Biochemist: The target is a DUF7344 domain-containing protein from Haloarcula sp. K1, with this sequence: MPEFHADEWSQTIIDYLTDADDRTASLDALIEHIIDQETNAVAPDRETVTYEVVHACLPTLAESGVVTFDERTETITYRPPPAR

The starting antibody Fv, numbered sequentially along each chain, is: VH: EVQLVESGGGLVQPGGSLRLSCAASGFTFSDHFMSWVRQAPGKGLEWVSLILSLGTALYADSVKGRFIISRDNSKNTLYLQMNSLRAEDTAVYYCARFEVSTSTLVWGQGTTVTVSS VL: DIQLTQSPSFLSASVGDRVTITCRASQGLGSGLAWYQQKPGKAPKLLIYGASTLQSGVPSRFSGSGSGTEFKLTISSLQPEDFATYYCQQTGGSFPMTFGQGTRLEIK

Computed backbone of the complex, before any changes:
């Protein structure tokens, strides 16, 4: 039974974006990164990763203000907390 | 106002094919993920497919390999090509806009597909 | 797949009654549950998302509660237009998207 990975993959998304140029990445790049981070022995299929990122990770991250998601271009941008 | 109007339903024999269309208006179609959900007569709701803005498609296992979701953003139209139809595919098919922020659906009117000998 | 089981499957009630419908998930969903209302011959309409957030335009007599594996939809004072079938949908679970089997609410 595959485990639900939303917390783990949400952190993976944040880590990837903070290292990316302009703190922005395509959904496709994020999904490829998640798949590549998993060991070659038990890689999650792309369909499952795509669904859980779209269904669980992005809504949670966007609601909390950590990322913005542009649905038209399928791009995600990290929004660091506002400076004081 | 969001409007989703499905068409292309009808009676078809098992093993046949049918193409459903969904005309969208009242929102920027290319900005949104879209879905098909079906409801067999007197039964509950079953998710069929999801298509992302740039065309990536996901399918329920029950239709994988037989159904193809597609979109034409220039025509504000969602499609479902249904091949190798079976009696259990008989249902009302709803076009829906997928709301990423809440993971919920805004539903169209539905179109009826009947697969019968 | 995440199974959503609604109880009761059928409910008969009078106008003015307080009605509660339960949705139980086979896995924890956090707050990721939505409720829809469907009248005969019509498409479902969203009532509640995020377990407890009322959709714009939905009457305040509707409320949602719960988290994890058990969720409830409550209608505080049933109105004639509330007789319908109600569905829950998991929005915080794994692939694929799934719905409860429905609860039909009819006039007594």
């Amino acid at each position: 039974m595959p485990e639900f990975h939303a917390d783990e993959w949400s952190q993976t998304i944040i880590d990837y974006l903070t290292d990316a140029d302009d703190r922005t990445a395509s959904l496709d790049a994020l999904i490829e990164h998640i798949i590549d981070q998993e060991t070659n022995a038990v890689a999650p299929d792309r369909e499952t990763v795509t669904y859980e990122v779209v269904h669980a990770c992005l809504p949670t991250l966007a609601e909390s203000g950590v990322v913005t998601f542009d649905e038209r271009t399928e791009t995600i941008t990290y929004r660091p907390p506002p400076a004081r | 106002e969001v409007q989703l109007v499905e068409s292309g339903g009808g009676l078809v024999q098992p093993g046949g094919s049918l193409r459903l269309s969904c005309a969208a208006s009242g929102f920027t179609f290319s900005d949104h993920f879209m879905s098909w959900v079906r409801q067999a007569p007197g039964k509950g709701l079953e998710w069929v497919s999801l298509i992302l803005s740039l065309g990536t498609a996901l399918y329920a296992d029950s239709v994988k390999g037989r159904f193809i979701i597609s979109r034409d953003n220039s025509k504000n139209t969602l499609y479902l090509q249904m091949n190798s139809l079976r009696a259990e595919d008989t249902a009302v098919y709803y076009c829906a806009r997928f709301e990423v922020s809440t993971s919920t659906l805004v539903w169209g009117q539905g179109t009826t597909v009947t697969v019968s000998s | 797949d995440i199974q959503l089981t609604q109880s009761p499957s059928f409910l008969s009630a009078s106008v003015g009654d307080r009605v509660t419908i339960t949705c139980r998930a086979s896995q924890g969903l956090g707050s990721g549950l939505a409720w829809y209302q469907q009248k005969p011959g019509k498409a479902p309409k969203l009532l509640i998302y995020g377990a407890s957030t009322l959709q714009s335009g939905v009457p305040s007599r509707f409320s949602g509660s719960g988290s994890g594996t058990e969720f409830k939809l409550t209608i505080s004072s049933l109105q004639p237009e509330d007789f319908a079938t109600y569905y829950c949908q998991q929005t915080g679970g794994s692939f694929p998207m799934t719905f409860g089997q429905g609860t039909r609410l009819e006039i007594k």

Structural biologist: All structures here are computed, and the binding effects estimated from them have not been tested experimentally.

Biochemist: What happens with heavy-chain D31→S and light-chain S94→K?

Structural biologist: The candidate is predicted to bind more tightly and becomes the template. In CDR-H1, D31 rests against target R72, while serine only grazes E71 and R72. In CDR-L3, lysine reaches target E3, which S94 does not. Heavy-chain F33 also gains a backbone hydrogen bond to target E71. Trading a negative charge for a positive one plausibly suits this acidic surface, though either mutation could be responsible.

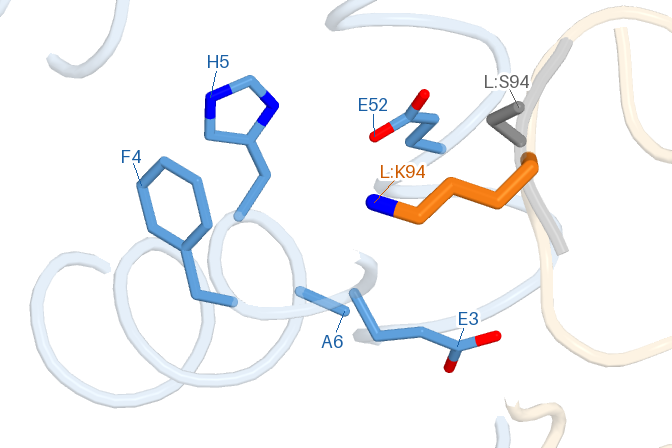
Light-chain S94→K near target E3, F4 and E52, with the old side chain gray, the new one orange and target residues blue. These views use one predicted model apiece and draw its polar contacts as dashes; the text counts only contacts that most of the models share.

Biochemist: What about heavy-chain F33→W with S103→G?

Structural biologist: That gives a large predicted loss. F33 lies against target V54, F69, E71 and E74; tryptophan keeps only V54 and F69 and loses the backbone bond to E71. In CDR-H3, glycine gives up the serine's hydrogen bond to the backbone of target H55. The larger ring may fit poorly, but its effect is entangled with that missing bond.

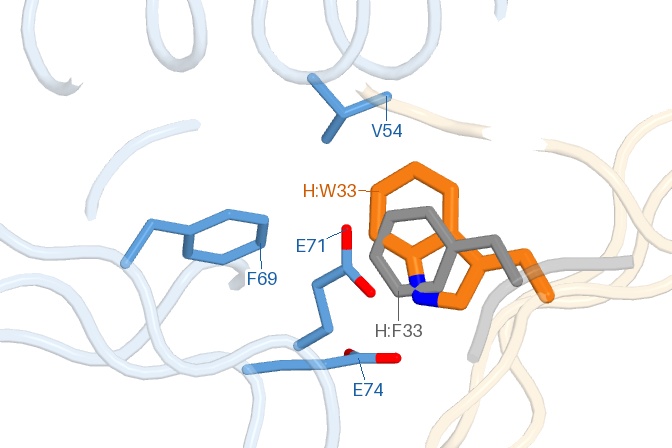
Heavy-chain F33→W with target V54, F69, E71 and E74.

Biochemist: How do heavy-chain L58→N and Y59→I fare in CDR-H2?

Structural biologist: They are predicted to weaken binding. L58 touches target E47, T50 and Y51. Asparagine hydrogen-bonds to the E47 backbone but leaves the other two. Isoleucine preserves the bond from position 59 to E47, as a main-chain interaction allows. The added polar contact apparently does not cover the pair's cost.

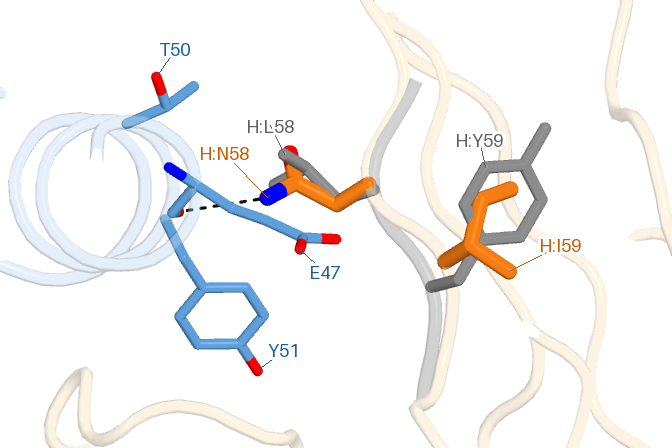
Heavy-chain L58→N and Y59→I beside target E47, T50 and Y51.

Biochemist: Take heavy-chain L54→A together with light-chain G28→N and G93→R.

Structural biologist: This candidate is predicted to bind far more weakly. Alanine keeps the backbone bond to target E74 but lacks leucine's side-chain contact there. N28, in CDR-L1, loses a faint contact with target E3. R93 reaches target F4, whereas glycine sits lightly beside Y51, E52, H55 and A56. Backbone bonds from heavy-chain F33 and Y59 also disappear, suggesting a disturbance beyond the mutated sites.

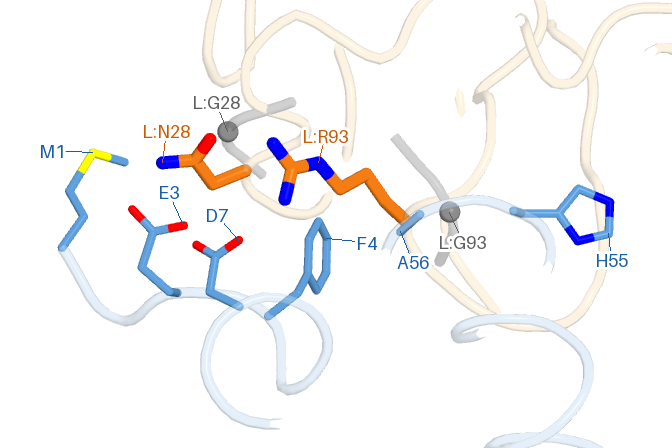
Light-chain G93→R and G28→N near target E3, F4, H55 and A56.

Biochemist: Suppose heavy-chain Y59→I is paired with H32→E instead.

Structural biologist: The result is a predicted loss. H32 only brushes target E71, and glutamate puts a like charge close to it. Neighboring heavy-chain F33 loses its hold on E71, while I59 still bonds to target E47. Repulsion is a reasonable explanation, although Y59→I appears in both this loss and an earlier one, so it may contribute.

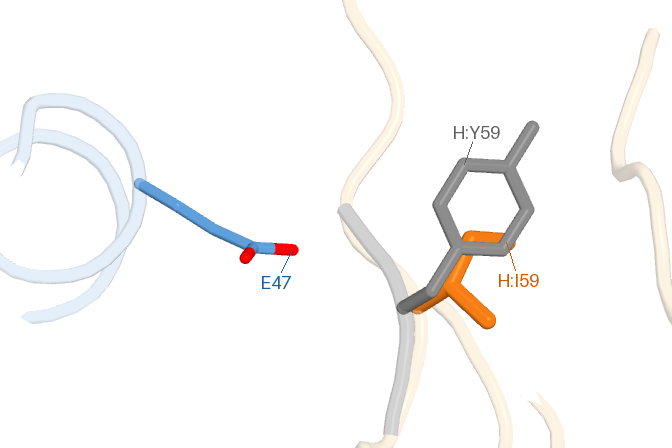
Heavy-chain Y59→I next to target E47.

Biochemist: And heavy-chain L52→A with S103→A?

Structural biologist: Binding is predicted to weaken. L52, in CDR-H2, lies against target V54 and E74, whereas alanine scarcely reaches E74 and leaves V54. A103 touches target H55 but has no hydroxyl to bond with its backbone. Both the lost nonpolar contact and the lost hydrogen bond could matter.

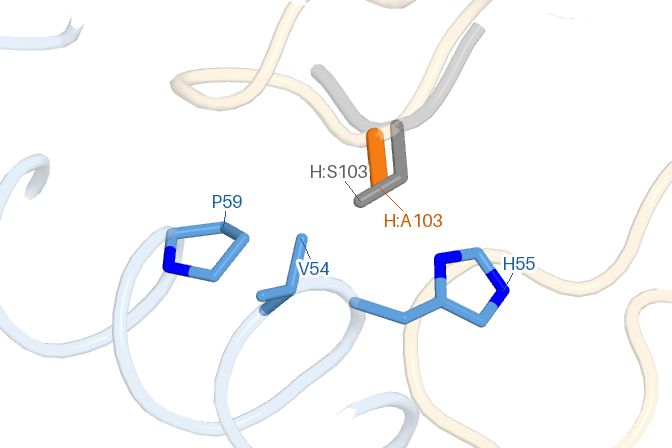
Heavy-chain S103→A with target V54, H55 and P59.

Biochemist: What comes of heavy-chain L52→Y and L58→A?

Structural biologist: They bring a predicted gain, and both enter the template. Tyrosine keeps target V54 and trades E74 for T50, while A58 withdraws from T50 and Y51 and retains E47. Heavy-chain L50 now meets target Y51, and F33 meets H55, although S103 loses its bond to H55. The ring may be occupying space beside the target helix that the smaller residue frees, but neither mutation is seen alone.

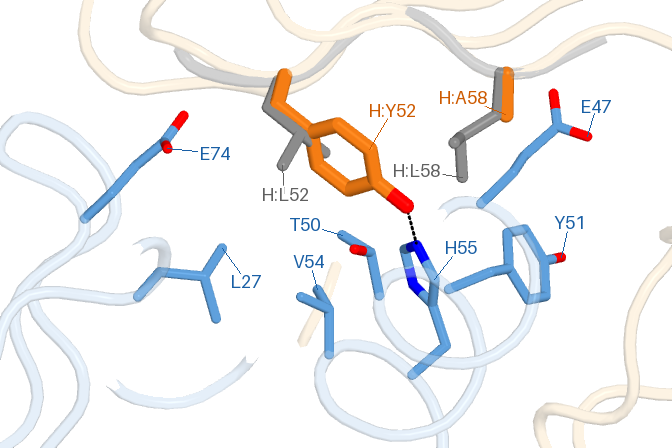
Heavy-chain L52→Y and L58→A among target E47, T50, Y51, V54 and E74.

Biochemist: What if heavy-chain Y52→L is combined with L54→G?

Structural biologist: The predicted loss is large. Leucine still touches target T50 and V54 and regains E74. Glycine keeps the backbone bond to E74 but has no side chain to lay against it, and heavy-chain S53 loses target R72. A more flexible CDR-H2 could be the cause, as could leucine pairing poorly with A58. Some hydrogen bonds return elsewhere, so the contacts explain little of the size.

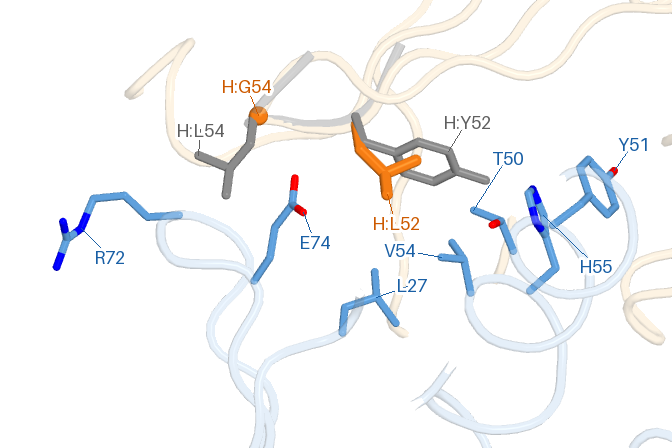
Heavy-chain Y52→L and L54→G near target T50, V54, R72 and E74.

Biochemist: Consider heavy-chain L54→F and S103→T, plus light-chain F95→D.

Structural biologist: This candidate is predicted to bind much more weakly, and the antibody shifts on the target. F54 leaves target E74 for I31 and T50, and T103 touches P59 where serine skims H55. Light-chain F95 lies along target E47, T48, Y51 and E52, with a backbone bond to E52; aspartate keeps only a glancing contact with Y51. A carboxylate probably suits that acidic stretch poorly, though the shift makes individual effects hard to assign.

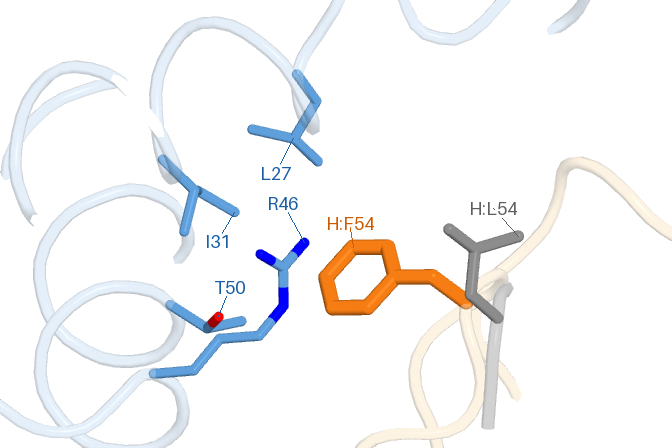
Heavy-chain L54→F near target L27, I31, R46 and T50, with the old binder laid onto the new pose.

Biochemist: How about heavy-chain L50→F and light-chain G92→F?

Structural biologist: Together they are predicted to weaken binding sharply. F50 meets target H55 instead of Y51, and heavy-chain F33 loses H55. G92 sits lightly by target H55 and A56, while phenylalanine reaches toward F4. The added rings may crowd the area around H55, although the contacts do not establish that.

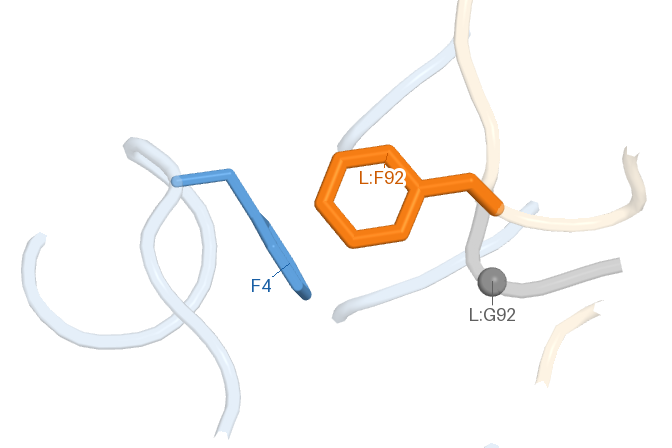
Light-chain G92→F beside target F4.

Biochemist: What is the outcome for heavy-chain S103→Y with light-chain F95→Q?

Structural biologist: It is a large predicted loss, with no reliable binding arrangement, so the new contacts are unknown. Tyrosine replaces a serine that just reaches target H55, and glutamine replaces the ring lying along target E47, T48, Y51 and E52. Both polar replacements for F95 accompany large predicted losses, suggesting that ring matters, but position 103 changes each time too.

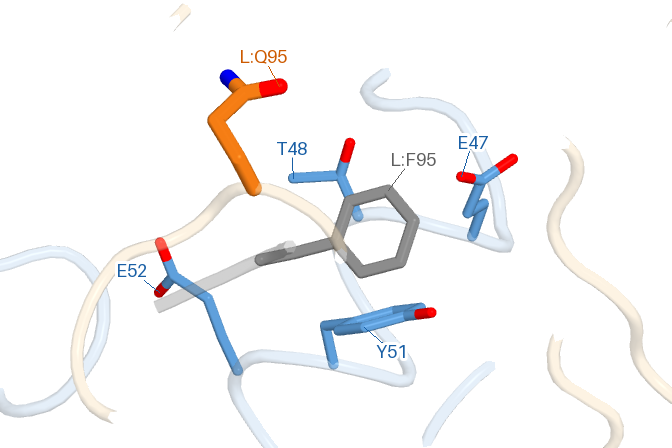
Light-chain F95→Q with target E47, T48, Y51 and E52.

Biochemist: Where do heavy-chain L50→P, Y52→W and V100→T lead?

Structural biologist: They lead to weaker predicted binding. Proline keeps target Y51. Tryptophan retains T50 and V54, adds Y51 and hydrogen-bonds to H55, while threonine in CDR-H3 adds a hydrogen bond to target E71, which valine simply touches. Light-chain F95 loses target E47, but otherwise the contacts do not explain the result. Proline may strain the backbone, since it restricts rotation and lacks an amide hydrogen.

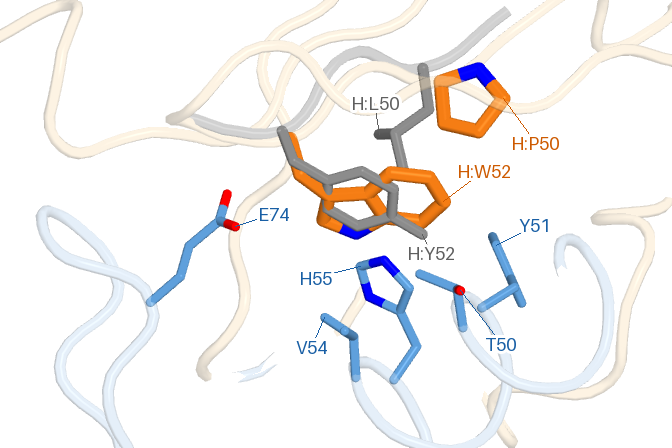
Heavy-chain Y52→W and L50→P near target T50, Y51, V54 and H55.

Biochemist: What do heavy-chain S53→T, F98→Y and S103→R do?

Structural biologist: They are predicted to strengthen binding, and all are carried into the template. T53 keeps serine's bonds to target E71 and E74, adding hydrogen bonds to the R72 backbone and to E74. Y98 still lies against target H55 and now hydrogen-bonds to it. Where S103 hardly reaches H55, arginine bonds to its backbone, runs along P59 and forms a salt bridge with E63. Each supplies a plausible polar match, so the credit belongs to the set.

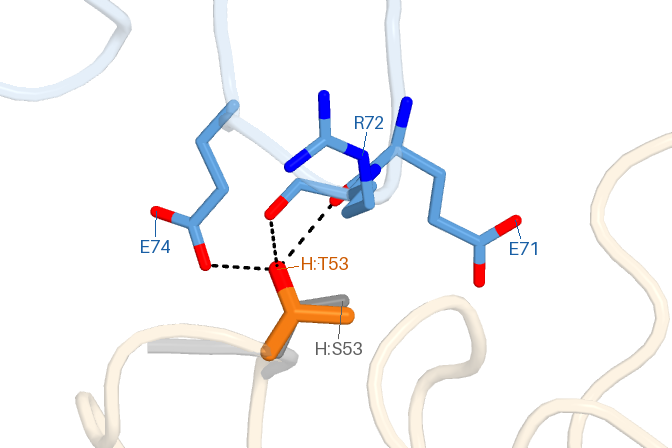
Heavy-chain S53→T with target E71, R72 and E74.

Biochemist: And heavy-chain L50→I with light-chain G93→V?

Structural biologist: This pair is predicted to bind more weakly. L50 now rests against target H55, and isoleucine loosens that contact. V93 keeps faint contacts with target E52 and A56 but loses those glycine makes with F4, Y51 and H55. Both new side chains branch close to the backbone, which may be awkward here.

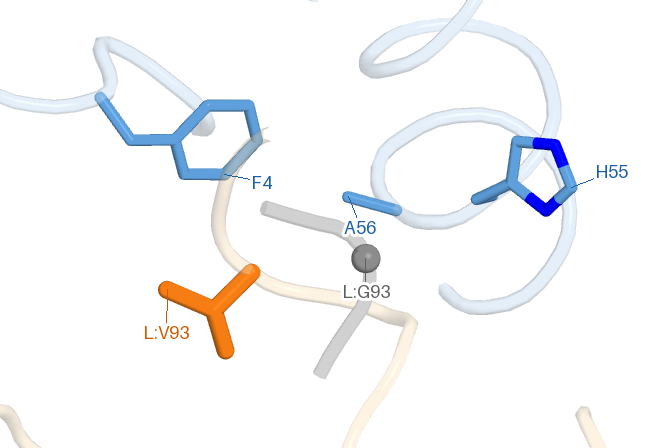
Light-chain G93→V near target F4, H55 and A56.

Biochemist: What follows from heavy-chain L54→N and R103→Y?

Structural biologist: A large predicted loss follows. Asparagine keeps leucine's contacts with target E74 and adds hydrogen bonds to D28 and E74. Tyrosine retains target P59 but forfeits the E63 salt bridge and the bond to the H55 backbone. Losing those arginine interactions is a likely cost, yet every replacement of L54 also accompanies a large predicted loss, so asparagine cannot be cleared.

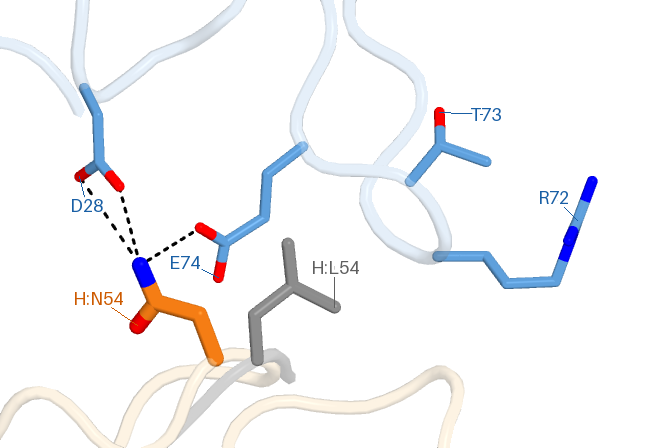
Heavy-chain L54→N among target D28, R72, T73 and E74.

Biochemist: How does heavy-chain Y52→H with Y59→L turn out?

Structural biologist: Predicted binding is far weaker, and the complex is too uncertain to read contacts from. In the template, Y52 spans target T50, V54 and H55 and hydrogen-bonds to H55, while Y59 bonds to E47 through its backbone. The shorter histidine may fail to span that surface, and losing the ring at 59 may also matter.

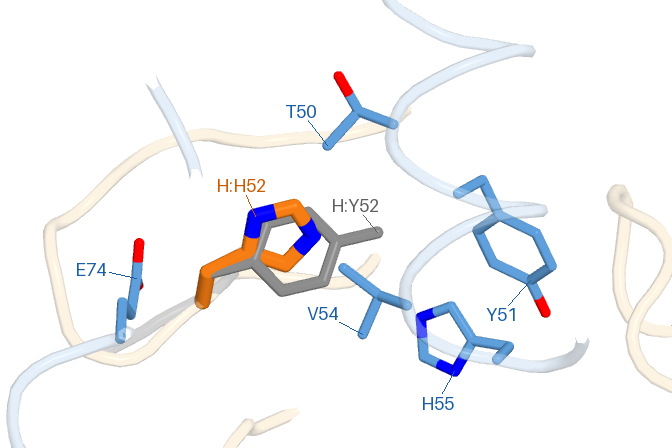
Heavy-chain Y52→H near target T50, Y51, V54 and H55, with the variant laid onto the earlier design's pose.

Biochemist: Which design is best overall?

Structural biologist: It carries heavy-chain D31→S, L52→Y, S53→T, L58→A, F98→Y and S103→R, with light-chain S94→K. It is predicted to bind far more tightly than the starting antibody, with a confidently modeled interface.

Its sequence is: VH: EVQLVESGGGLVQPGGSLRLSCAASGFTFSSHFMSWVRQAPGKGLEWVSLIYTLGTAAYADSVKGRFIISRDNSKNTLYLQMNSLRAEDTAVYYCARYEVSTRTLVWGQGTTVTVSS VL: DIQLTQSPSFLSASVGDRVTITCRASQGLGSGLAWYQQKPGKAPKLLIYGASTLQSGVPSRFSGSGSGTEFKLTISSLQPEDFATYYCQQTGGKFPMTFGQGTRLEIK

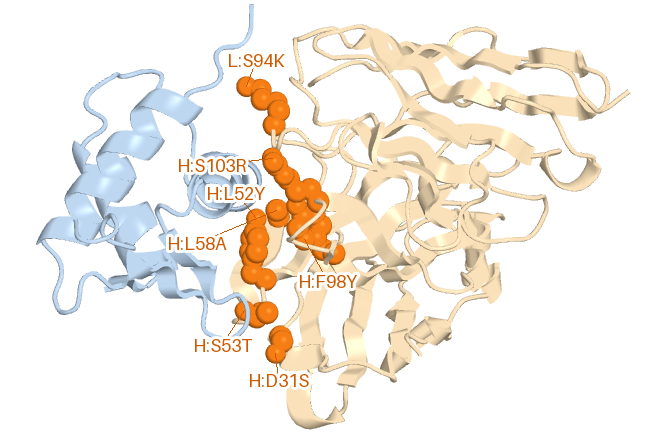
The whole final complex, with the target pale blue, the binder pale orange and side chains that differ from the start as orange spheres.

Biochemist: What does this target want from a binder?

Structural biologist: The predictions favor aromatic side chains along the target helix from E47 to H55: light-chain F95 against E47, Y51 and E52, and heavy-chain Y52 and Y98 hydrogen-bonding to H55, with leucine at 50 and a small residue at 58. Heavy-chain F33 links target V54 to F69 and E71, while T53 and L54 hold target E71, R72 and E74 through hydrogen bonds and close contact. Positive charges suit the surrounding glutamates, with salt bridges from heavy-chain R103 to E63, heavy-chain K64 to E47 and light-chain K94 to E52.

They disfavor acidic residues facing those glutamates, polar replacements for light-chain F95, side chains at light-chain G92 and G93, a larger ring at heavy-chain 33, and replacing heavy-chain L54 or Y59. Because every mutation arrives with others, these preferences are inferred from combinations, and added hydrogen bonds alone do not ensure a predicted gain.